The target is Protein BUD31 homolog: MPKVKRSRKPPPDGWELIEPTLDELDQKMREAETDPHEGKRKVESLWPIFRIHHQKTRYIFDLFYKRKAISRELYDYCIREGYADKNLIAKWKKQGYENLCCLRCIQTRDTNFGTNCICRVPKTKLEVGRIIECTHCGCRGCSG

The starting design is a 74-residue minibinder: SERDRREFLRLARRYRRDHNRHDREHGGNPDDREALNVLLSAYRVAMGYFKAGDAESALHSLKLGYRPLRVLRQ

Here is the predicted structure of the unmutated complex.
């Protein structure tokens, strides 16, 4: 299936080394979109899409900021082409948000009492043995 | 860009139409209601970027939310 290209230039040097991983994640995203999710709640069918988006963004973040394995040019290309979410990355650079699962979990207008999603509650403030579940991606907590 | 702004408005209109249609057909079902609320939250993040003048981030966020809306609506 042909893709609509947003850029007419060849990709920056190093693209061929990361493209297979990004393509694998995009394929998993397409599979999740067609998965019937029989026997599960409908909200659970949404979780893989947000989870894979996080995985793609984390991959690019780690390569650029942690491993220093890709150039600024390649990093910027990934942002422009939609492989990574610049706003999620910006949050990961802030103390307390290093593992934030998604931007929707810190949007307080959609919660009772203007609070963050339950996945933002530190485990030290939860009752012992309480299992929490993010409504957006299904994670068990992302407060760090 | 002006292109990103126009595309955002077009997609946002489609998003609202598809969401409202699903709500009319299935919105009394608690299972569907839970999923619709997640998609409303995604829409509100995207609209926040748009109102702040960041059409690129707005469009990226809205496209992310529209994928699961299509899955739910199917």
């Amino acid at each position: 299936m042909p893709k609509v290209k947003r850029s007419r230039k060849p990709p920056p040097d190093g693209w061929e080394l990361i493209e297979p991983t990004l393509d694998e994640l995009d394929q998993k995203m397409r599979e999740a979109e067609t998965d019937p999710h029989e026997g599960k709640r409908k909200v659970e069918s949404l979780w893989p899409i947000f989870r894979i988006h996080h995985q793609k963004t984390r991959y690019i973040f780690d390569l650029f900021y942690k491993r220093k394995a890709i150039s600024r040019e390649l990093y910027d290309y990934c942002i422009r082409e939609g492989y990574a979410d610049k706003n999620l990355i910006a949050k990961w650079k802030k103390q307390g948000y290093e593992n934030l699962c998604c931007l929707r979990c810190i949007q307080t207008r959609d919660t009772n009492f203007g609070t963050n999603c339950i996945c933002r509650v530190p485990k030290t403030k939860l009752e012992v043995g309480r299992i929490i579940e993010c409504t957006h991606c299904g994670c068990r907590g992302c407060s760090g | 860009s002006e292109r990103d702004r126009r595309e955002f408005l077009r997609l946002a209109r489609r998003y609202r139409r598809d969401h409202n249609r699903h709500d009319r057909e299935h919105g009394g079902n608690p299972d569907d209601r839970e999923a619709l609320n997640v998609l409303l939250s995604a829409y509100r993040v995207a609209m926040g970027y748009f109102k702040a003048g960041d059409a690129e981030s707005a469009l990226h966020s809205l496209k992310l939310g529209y994928r699961p809306l299509r899955v739910l609506r199917q």

The binder's second and third helices cover a hydrophobic patch formed by target Leu46, Ile49 and Phe50. Around it, target Glu33, Arg41, Lys42, Lys86 and Asp110 form salt bridges with the binder. Every structure and every effect on binding described here comes from computation, not experiment.

Each candidate is made from, and compared with, the incumbent, the best design so far. Target residues are marked as such; all others belong to the binder.

## Candidate 1

Is p.Asp31Pro + p.Val38Ile bad news for binding?

Result: Yes, predicted binding is far weaker. In the incumbent, Asp31 hydrogen-bonds to the backbone of target Lys42, and Val38 rests against target Leu46 and His136. The candidate cannot be placed reliably. Proline's inability to make that bond may contribute, but neither swap is tested alone.

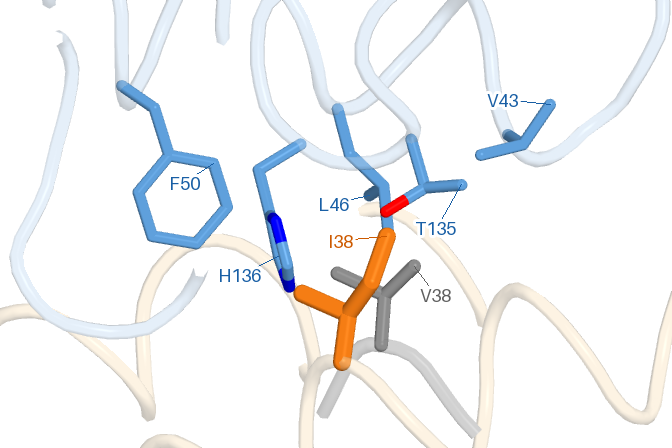
The p.Val38Ile swap, old side chain gray and new orange, with target Val43, Leu46 and His136 in blue. Throughout, dashed lines are the polar contacts of just the one model drawn; the discussion ignores those that don't recur across predictions.

## Candidate 2

What is the expected outcome of p.Asp32Ile + p.Val71Asn?

Result: Binding is likely much impaired. No dependable bound arrangement emerges. Isoleucine cannot reproduce Asp32's salt bridge to target Lys42, and polar asparagine may be a poor substitute for Val71 against target Glu33.

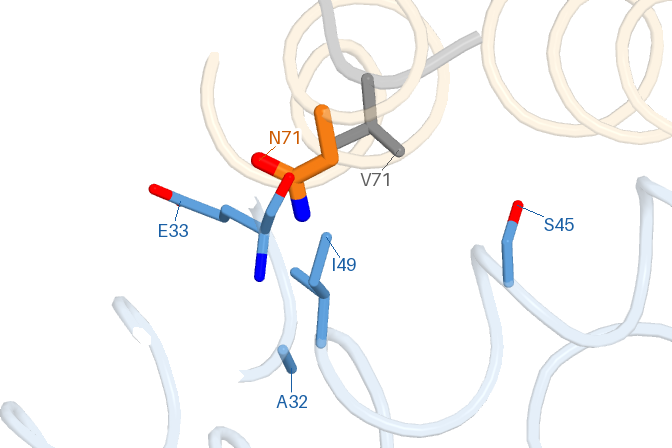
The p.Val71Asn swap, overlaid on the earlier pose, with target Glu33, Ser45 and Ile49.

## Candidate 3

Does p.Glu56Lys + p.Leu64Tyr bind more tightly than the incumbent?

Result: No, modelled binding is weaker. Position 56 only grazes the target with either charge. Tyr64 keeps leucine's contacts with target Phe50 and His53 and adds target Arg104, but Val45 loses target Gln107. The larger ring may disturb the neighboring helix's fit.

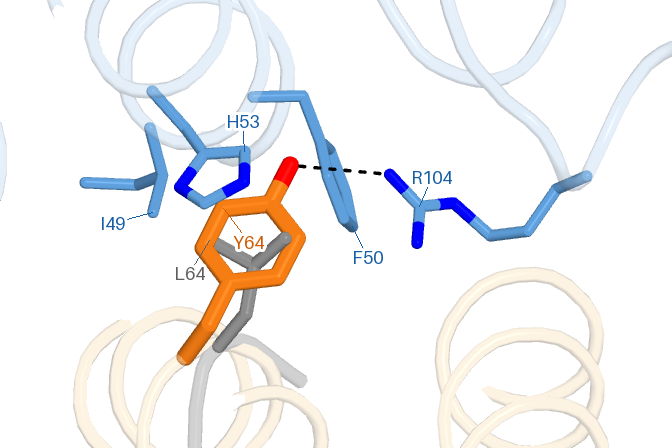
The p.Leu64Tyr swap with target Phe50, His53 and Arg104.

## Candidate 4

Weaker or stronger: the binder with p.Asp54Met + p.Leu72Tyr?

Result: Weaker, by prediction. The binder sits differently. Position 54 trades its salt bridge to target Lys86 for contact with target Phe50, while position 72 leaves target Lys42 and merely brushes target Lys5. The original pair may help set the orientation.

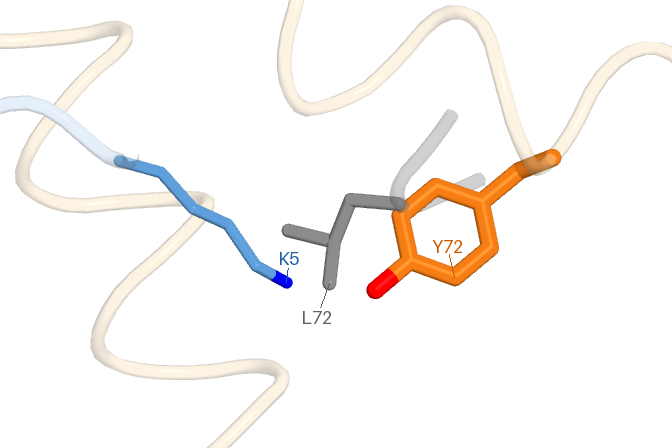
The p.Leu72Tyr swap with target Lys5, the old binder overlaid on the new pose.

## Candidate 5

With p.Glu7Leu + p.Asp31Thr, is binding tightened or loosened?

Result: Greatly loosened, in the model. The binder's placement becomes uncertain. Glu7 has no stable target contact to lose, so suspicion falls on replacing Asp31, whose negative charge suits target Arg41 and Lys42.

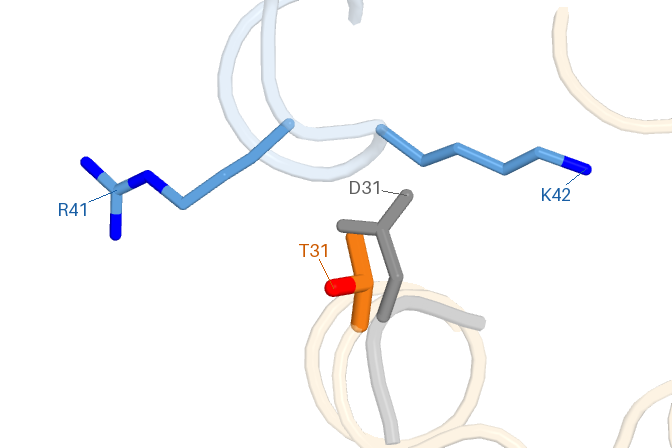
The p.Asp31Thr swap with target Arg41 and Lys42.

## Candidate 6

Is p.Arg44His + p.Leu72Asp bad news for binding?

Result: Yes, computed binding falls sharply. Without a trustworthy pose, the reasons are conjecture. Shorter, mostly neutral histidine is unlikely to preserve Arg44's salt bridge to target Asp110, and aspartate removes the nonpolar surface that Leu72 lays against target Lys42.

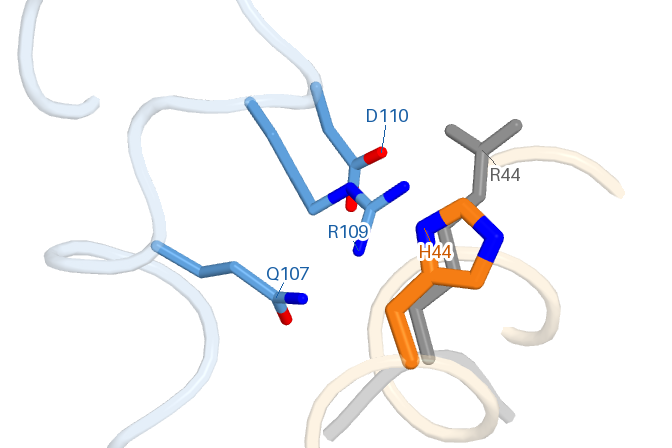
The p.Arg44His swap, overlaid on the earlier pose, with target Gln107, Arg109 and Asp110.

## Candidate 7

What is the expected outcome of p.Val45Leu + p.His60Asn?

Result: Binding is likely much improved, and this becomes the incumbent. Leu45 keeps valine's contacts with target Arg104 and Gln107 and also reaches target Leu103. Its backbone hydrogen-bonds to target Gln107, as Ser41 now does too. Asn60 gives up histidine's contact with target Asp85. The longer leucine plausibly seats the second helix better, though the swaps are not separated.

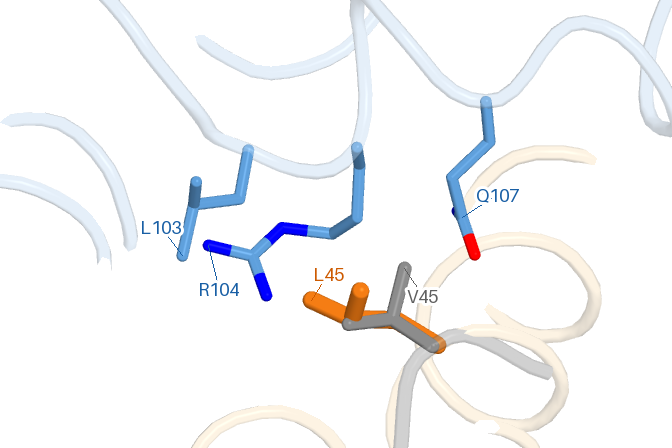
The p.Val45Leu swap with target Leu103, Arg104 and Gln107.

## Candidate 8

Does p.Glu34Ser + p.Leu64Asp bind more tightly than the incumbent?

Result: No, predicted binding is far weaker. The model finds no convincing placement. Serine cannot replace Glu34's salt bridge to target Arg41, and aspartate would put a charge where Leu64 meets target Phe50 and His53. Either could be costly.

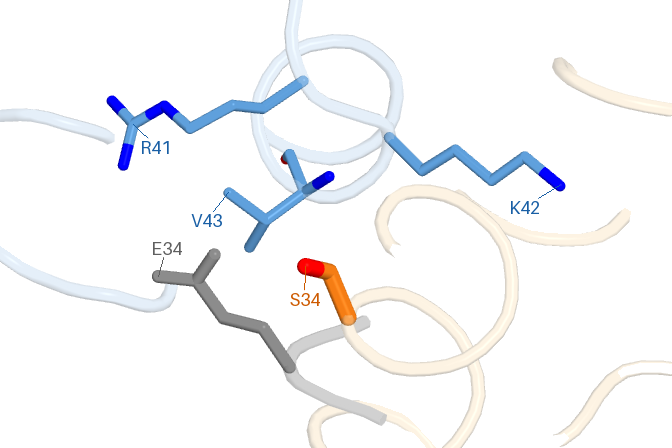
The p.Glu34Ser swap, overlaid on the earlier pose, with target Arg41, Lys42 and Val43.

## Candidate 9

Weaker or stronger: the binder with p.Ala42Tyr + p.Leu64Tyr?

Result: Much weaker, as modelled. Where Ala42 only skims target Arg104, Tyr42 presses against it and target Phe50. Tyr64 loses that phenylalanine, keeps target His53 and hydrogen-bonds to the backbone of target Gly82. Ser41 and Leu45 lose their hydrogen bonds to target Gln107, suggesting that two added rings crowd the interface.

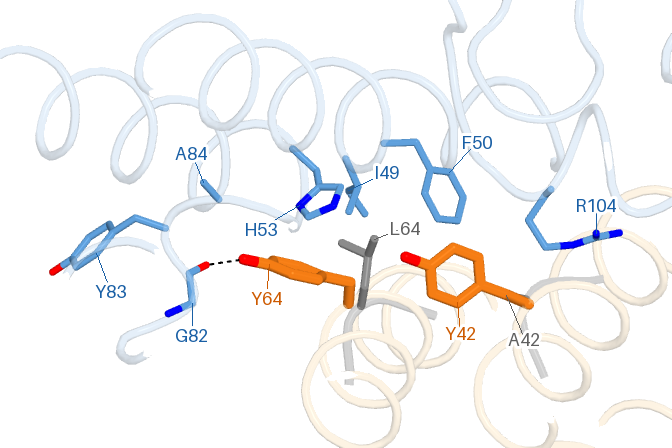
The p.Ala42Tyr + p.Leu64Tyr swaps with target Phe50, His53, Gly82 and Arg104.

## Candidate 10

With p.Phe50Tyr + p.Asn60His, is binding tightened or loosened?

Result: Tightened, by prediction, and both swaps carry forward. Unlike asparagine, the restored His60 lies against target Gly82 and Asp85. Binder position 50 makes no lasting target contact before or after. Histidine's reach offers the more visible explanation, but an indirect effect of tyrosine remains possible.

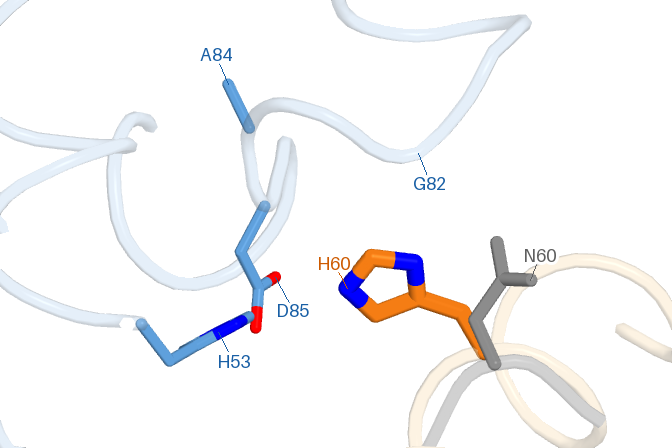
The p.Asn60His swap with target His53, Gly82 and Asp85.

## Candidate 11

Is p.Glu56Met + p.Pro68Ala bad news for binding?

Result: No, it is good news for predicted binding, and this becomes the incumbent. Met56 lies along target Arg80 and Lys86, while Asp54 takes over Glu56's salt bridge to that lysine. Ala68 touches target Leu46, Ile49 and Phe50, just as proline does. Alanine may make a more regular helix while staying small, and methionine may add useful nonpolar contact; their shares are unknown.

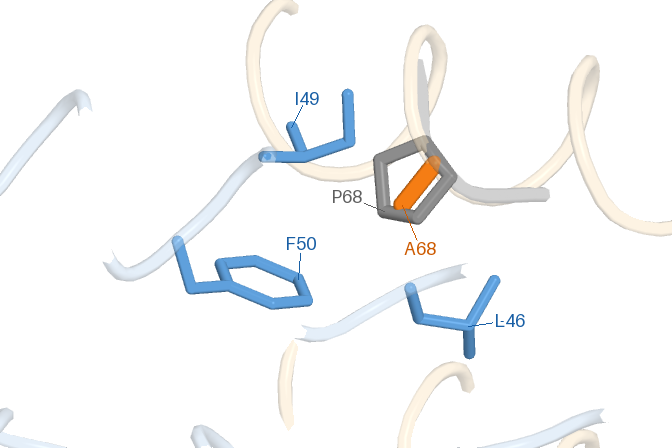
The p.Pro68Ala swap with target Leu46, Ile49 and Phe50.

## Candidate 12

What is the expected outcome of p.Glu7Leu + p.Ala68Asn?

Result: Binding is likely much impaired. Position 7 stays off the interface. Asn68 keeps target Leu46 but leaves target Ile49 and Phe50, hydrogen-bonding to target His37 instead. The binder shifts, and Glu34 loses its salt bridge. A larger, polar side chain seems ill suited to the hydrophobic patch.

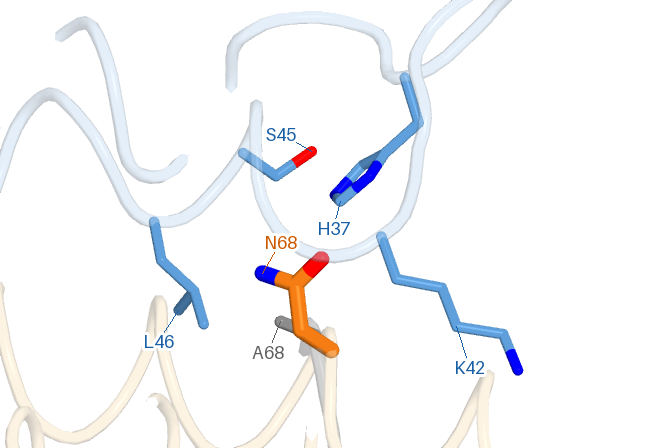
The p.Ala68Asn swap with target His37 and Leu46, the old binder overlaid on the new pose.

## Candidate 13

Does p.Asp4Asn + p.Arg44Lys bind more tightly than the incumbent?

Result: No, computed binding is essentially unchanged, and the incumbent stays. Position 4 engages nothing steadily on the target. Lys44 still touches target Asp110, but lacks arginine's salt bridge to it and the backbone hydrogen bond to target Arg109. A long, positive side chain may be enough here.

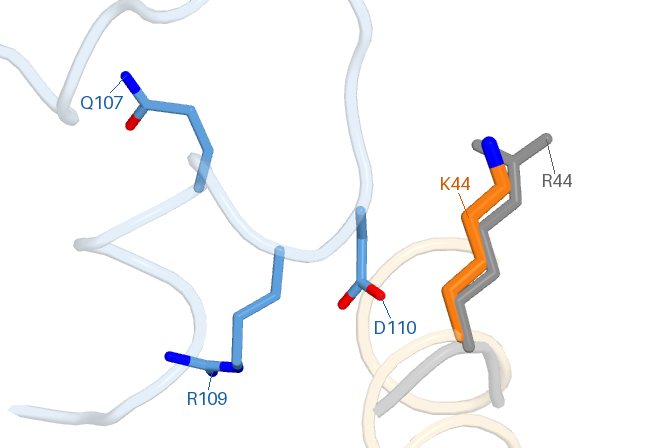
The p.Arg44Lys swap with target Gln107, Arg109 and Asp110.

## Candidate 14

Weaker or stronger: the binder with p.Arg3Glu + p.Val71Ile?

Result: Neither, by prediction, so the swaps are dropped. Position 3 remains outside the interface, and Ile71 meets the same target residues as valine: Glu33, Ser45, Leu46 and Ile49. The extra carbon apparently fits without adding much.

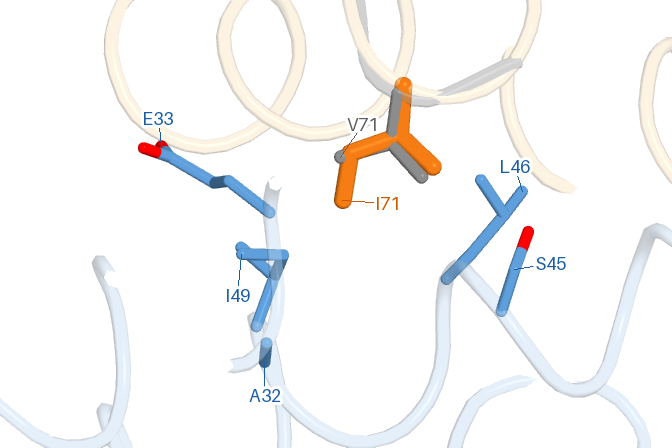
The p.Val71Ile swap with target Glu33, Ser45, Leu46 and Ile49.

## Candidate 15

With p.Tyr49Phe + p.His60Asn, is binding tightened or loosened?

Result: Seemingly neither in the model, and the incumbent stays. Phe49 keeps target Asn87 and adds target Leu103. Asn60 loses histidine's hydrogen bond to the backbone of target Arg80 and scarcely reaches target Gly82. Gain and loss may cancel, or both may be small.

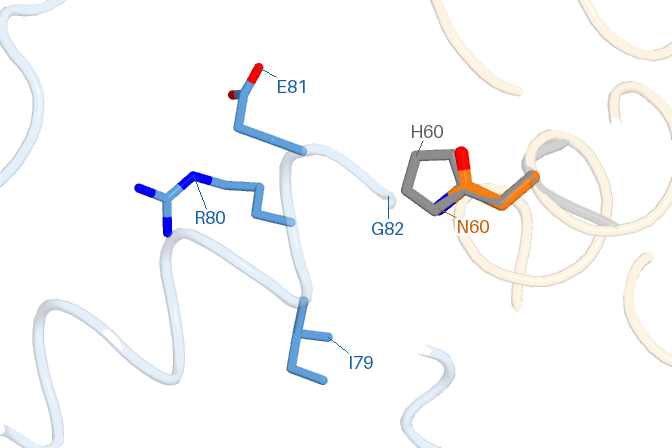
The p.His60Asn swap with target Ile79, Arg80 and Gly82.

## Candidate 16

Is p.Glu34Leu + p.Tyr49Arg bad news for binding?

Result: Yes, modelled binding is far weaker. The binder shifts, Leu34 loses glutamate's hold on target Arg41 and Val43, and Arg49 leaves target Asn87, only grazing target Gln27. Losing the salt bridge, the aromatic ring or both could unseat the second helix.

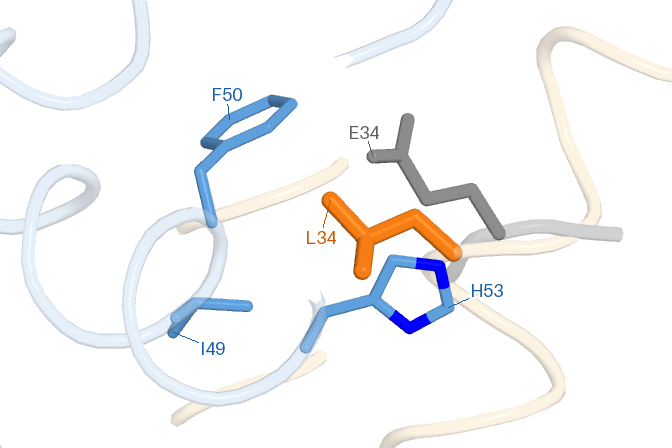
The p.Glu34Leu swap with target Ile49, Phe50 and His53, the old binder overlaid on the new pose.

## Candidate 17

What is the expected outcome of p.Arg3Trp + p.Lys63Trp?

Result: Binding is likely comparable to the incumbent, which stays. Neither original residue holds the target steadily, whereas Trp3 meets target Val4 and Lys5, and Trp63 meets target Pro2 and Val4. These contacts may count for little because the target's N-terminus could be flexible.

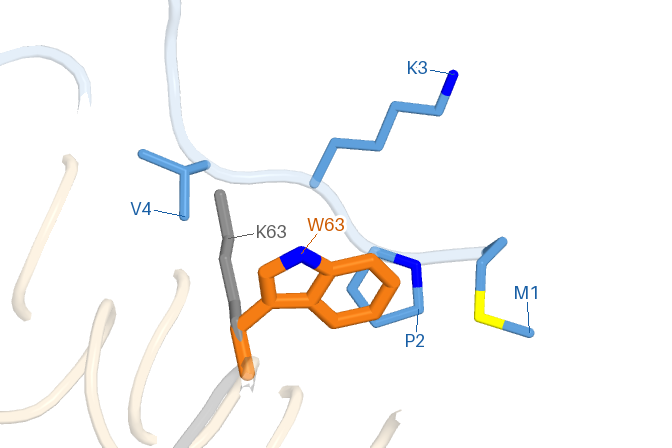
The p.Lys63Trp swap with target Met1, Pro2, Lys3 and Val4.

## Candidate 18

Does p.Met56Ala + p.Val71Tyr bind more tightly than the incumbent?

Result: No, predicted binding is about the same, and neither swap is kept. Tyr71 retains valine's contacts and adds hydrogen bonds with target Asp35 and His37. Ala56 gives up target Arg80 and Lys86, and contact with target Leu46 and Ile49 thins elsewhere. The changes may offset each other.

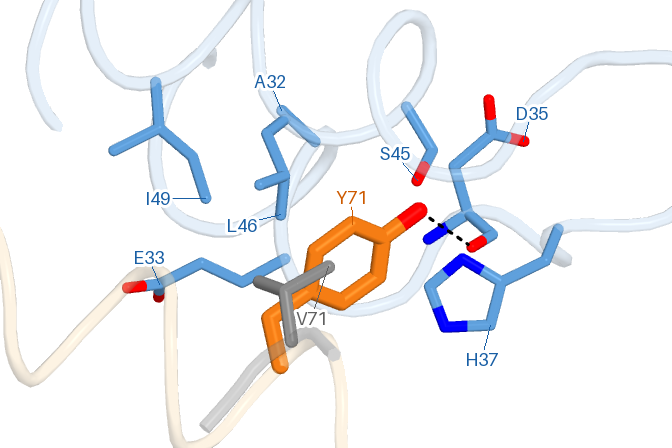
The p.Val71Tyr swap with target Glu33, Asp35, His37 and Leu46.

## What the target wants

The best design is candidate 11: SERDRREFLRLARRYRRDHNRHDREHGGNPDDREALNVLLSAYRLAMGYYKAGDAMSALHSLKLGYRALRVLRQ

It carries p.Val45Leu + p.Phe50Tyr + p.Glu56Met + p.Pro68Ala, with position 60 back at histidine. Its interface is modelled with confidence, and its predicted binding is far better than the start's.

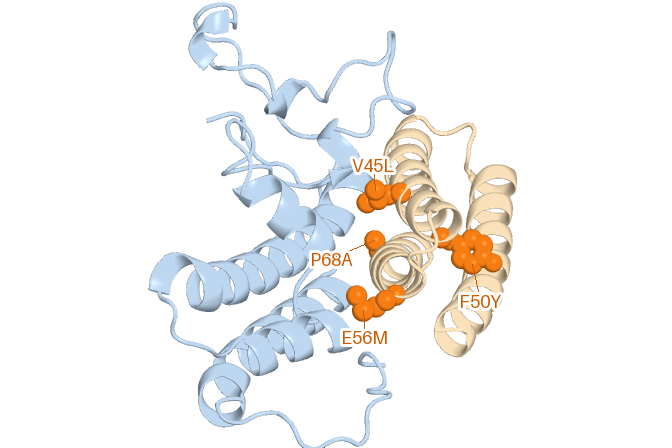
The final complex, target pale blue and binder pale orange, with side chains that differ from the start as orange spheres.

Because every candidate pairs two swaps, preferences at single positions are inferences. The predictions favor a compact, nonpolar center: Val38, Leu39, Leu64 and a small Ala68 over target Leu46, Ile49 and Phe50, with Leu45 reaching target Leu103 and Gln107.

Around that center they favor complementary charges: acidic Asp31, Asp32 and Glu34 toward target Arg41 and Lys42, Asp54 toward target Lys86, and arginine or lysine at 44 toward target Asp110. An aromatic ring at 49 and leucine at 72 appear worth keeping. Met56 and His60 fit well but can be replaced alongside other changes, and position 71 accepts valine, isoleucine or tyrosine.

The predictions disfavor designs that remove those acidic side chains, put tyrosine at 42 or 64, or bring aspartate to 64 or 72 or asparagine to 68 or 71. Extra contact with the target's N-terminus brings no clear predicted gain.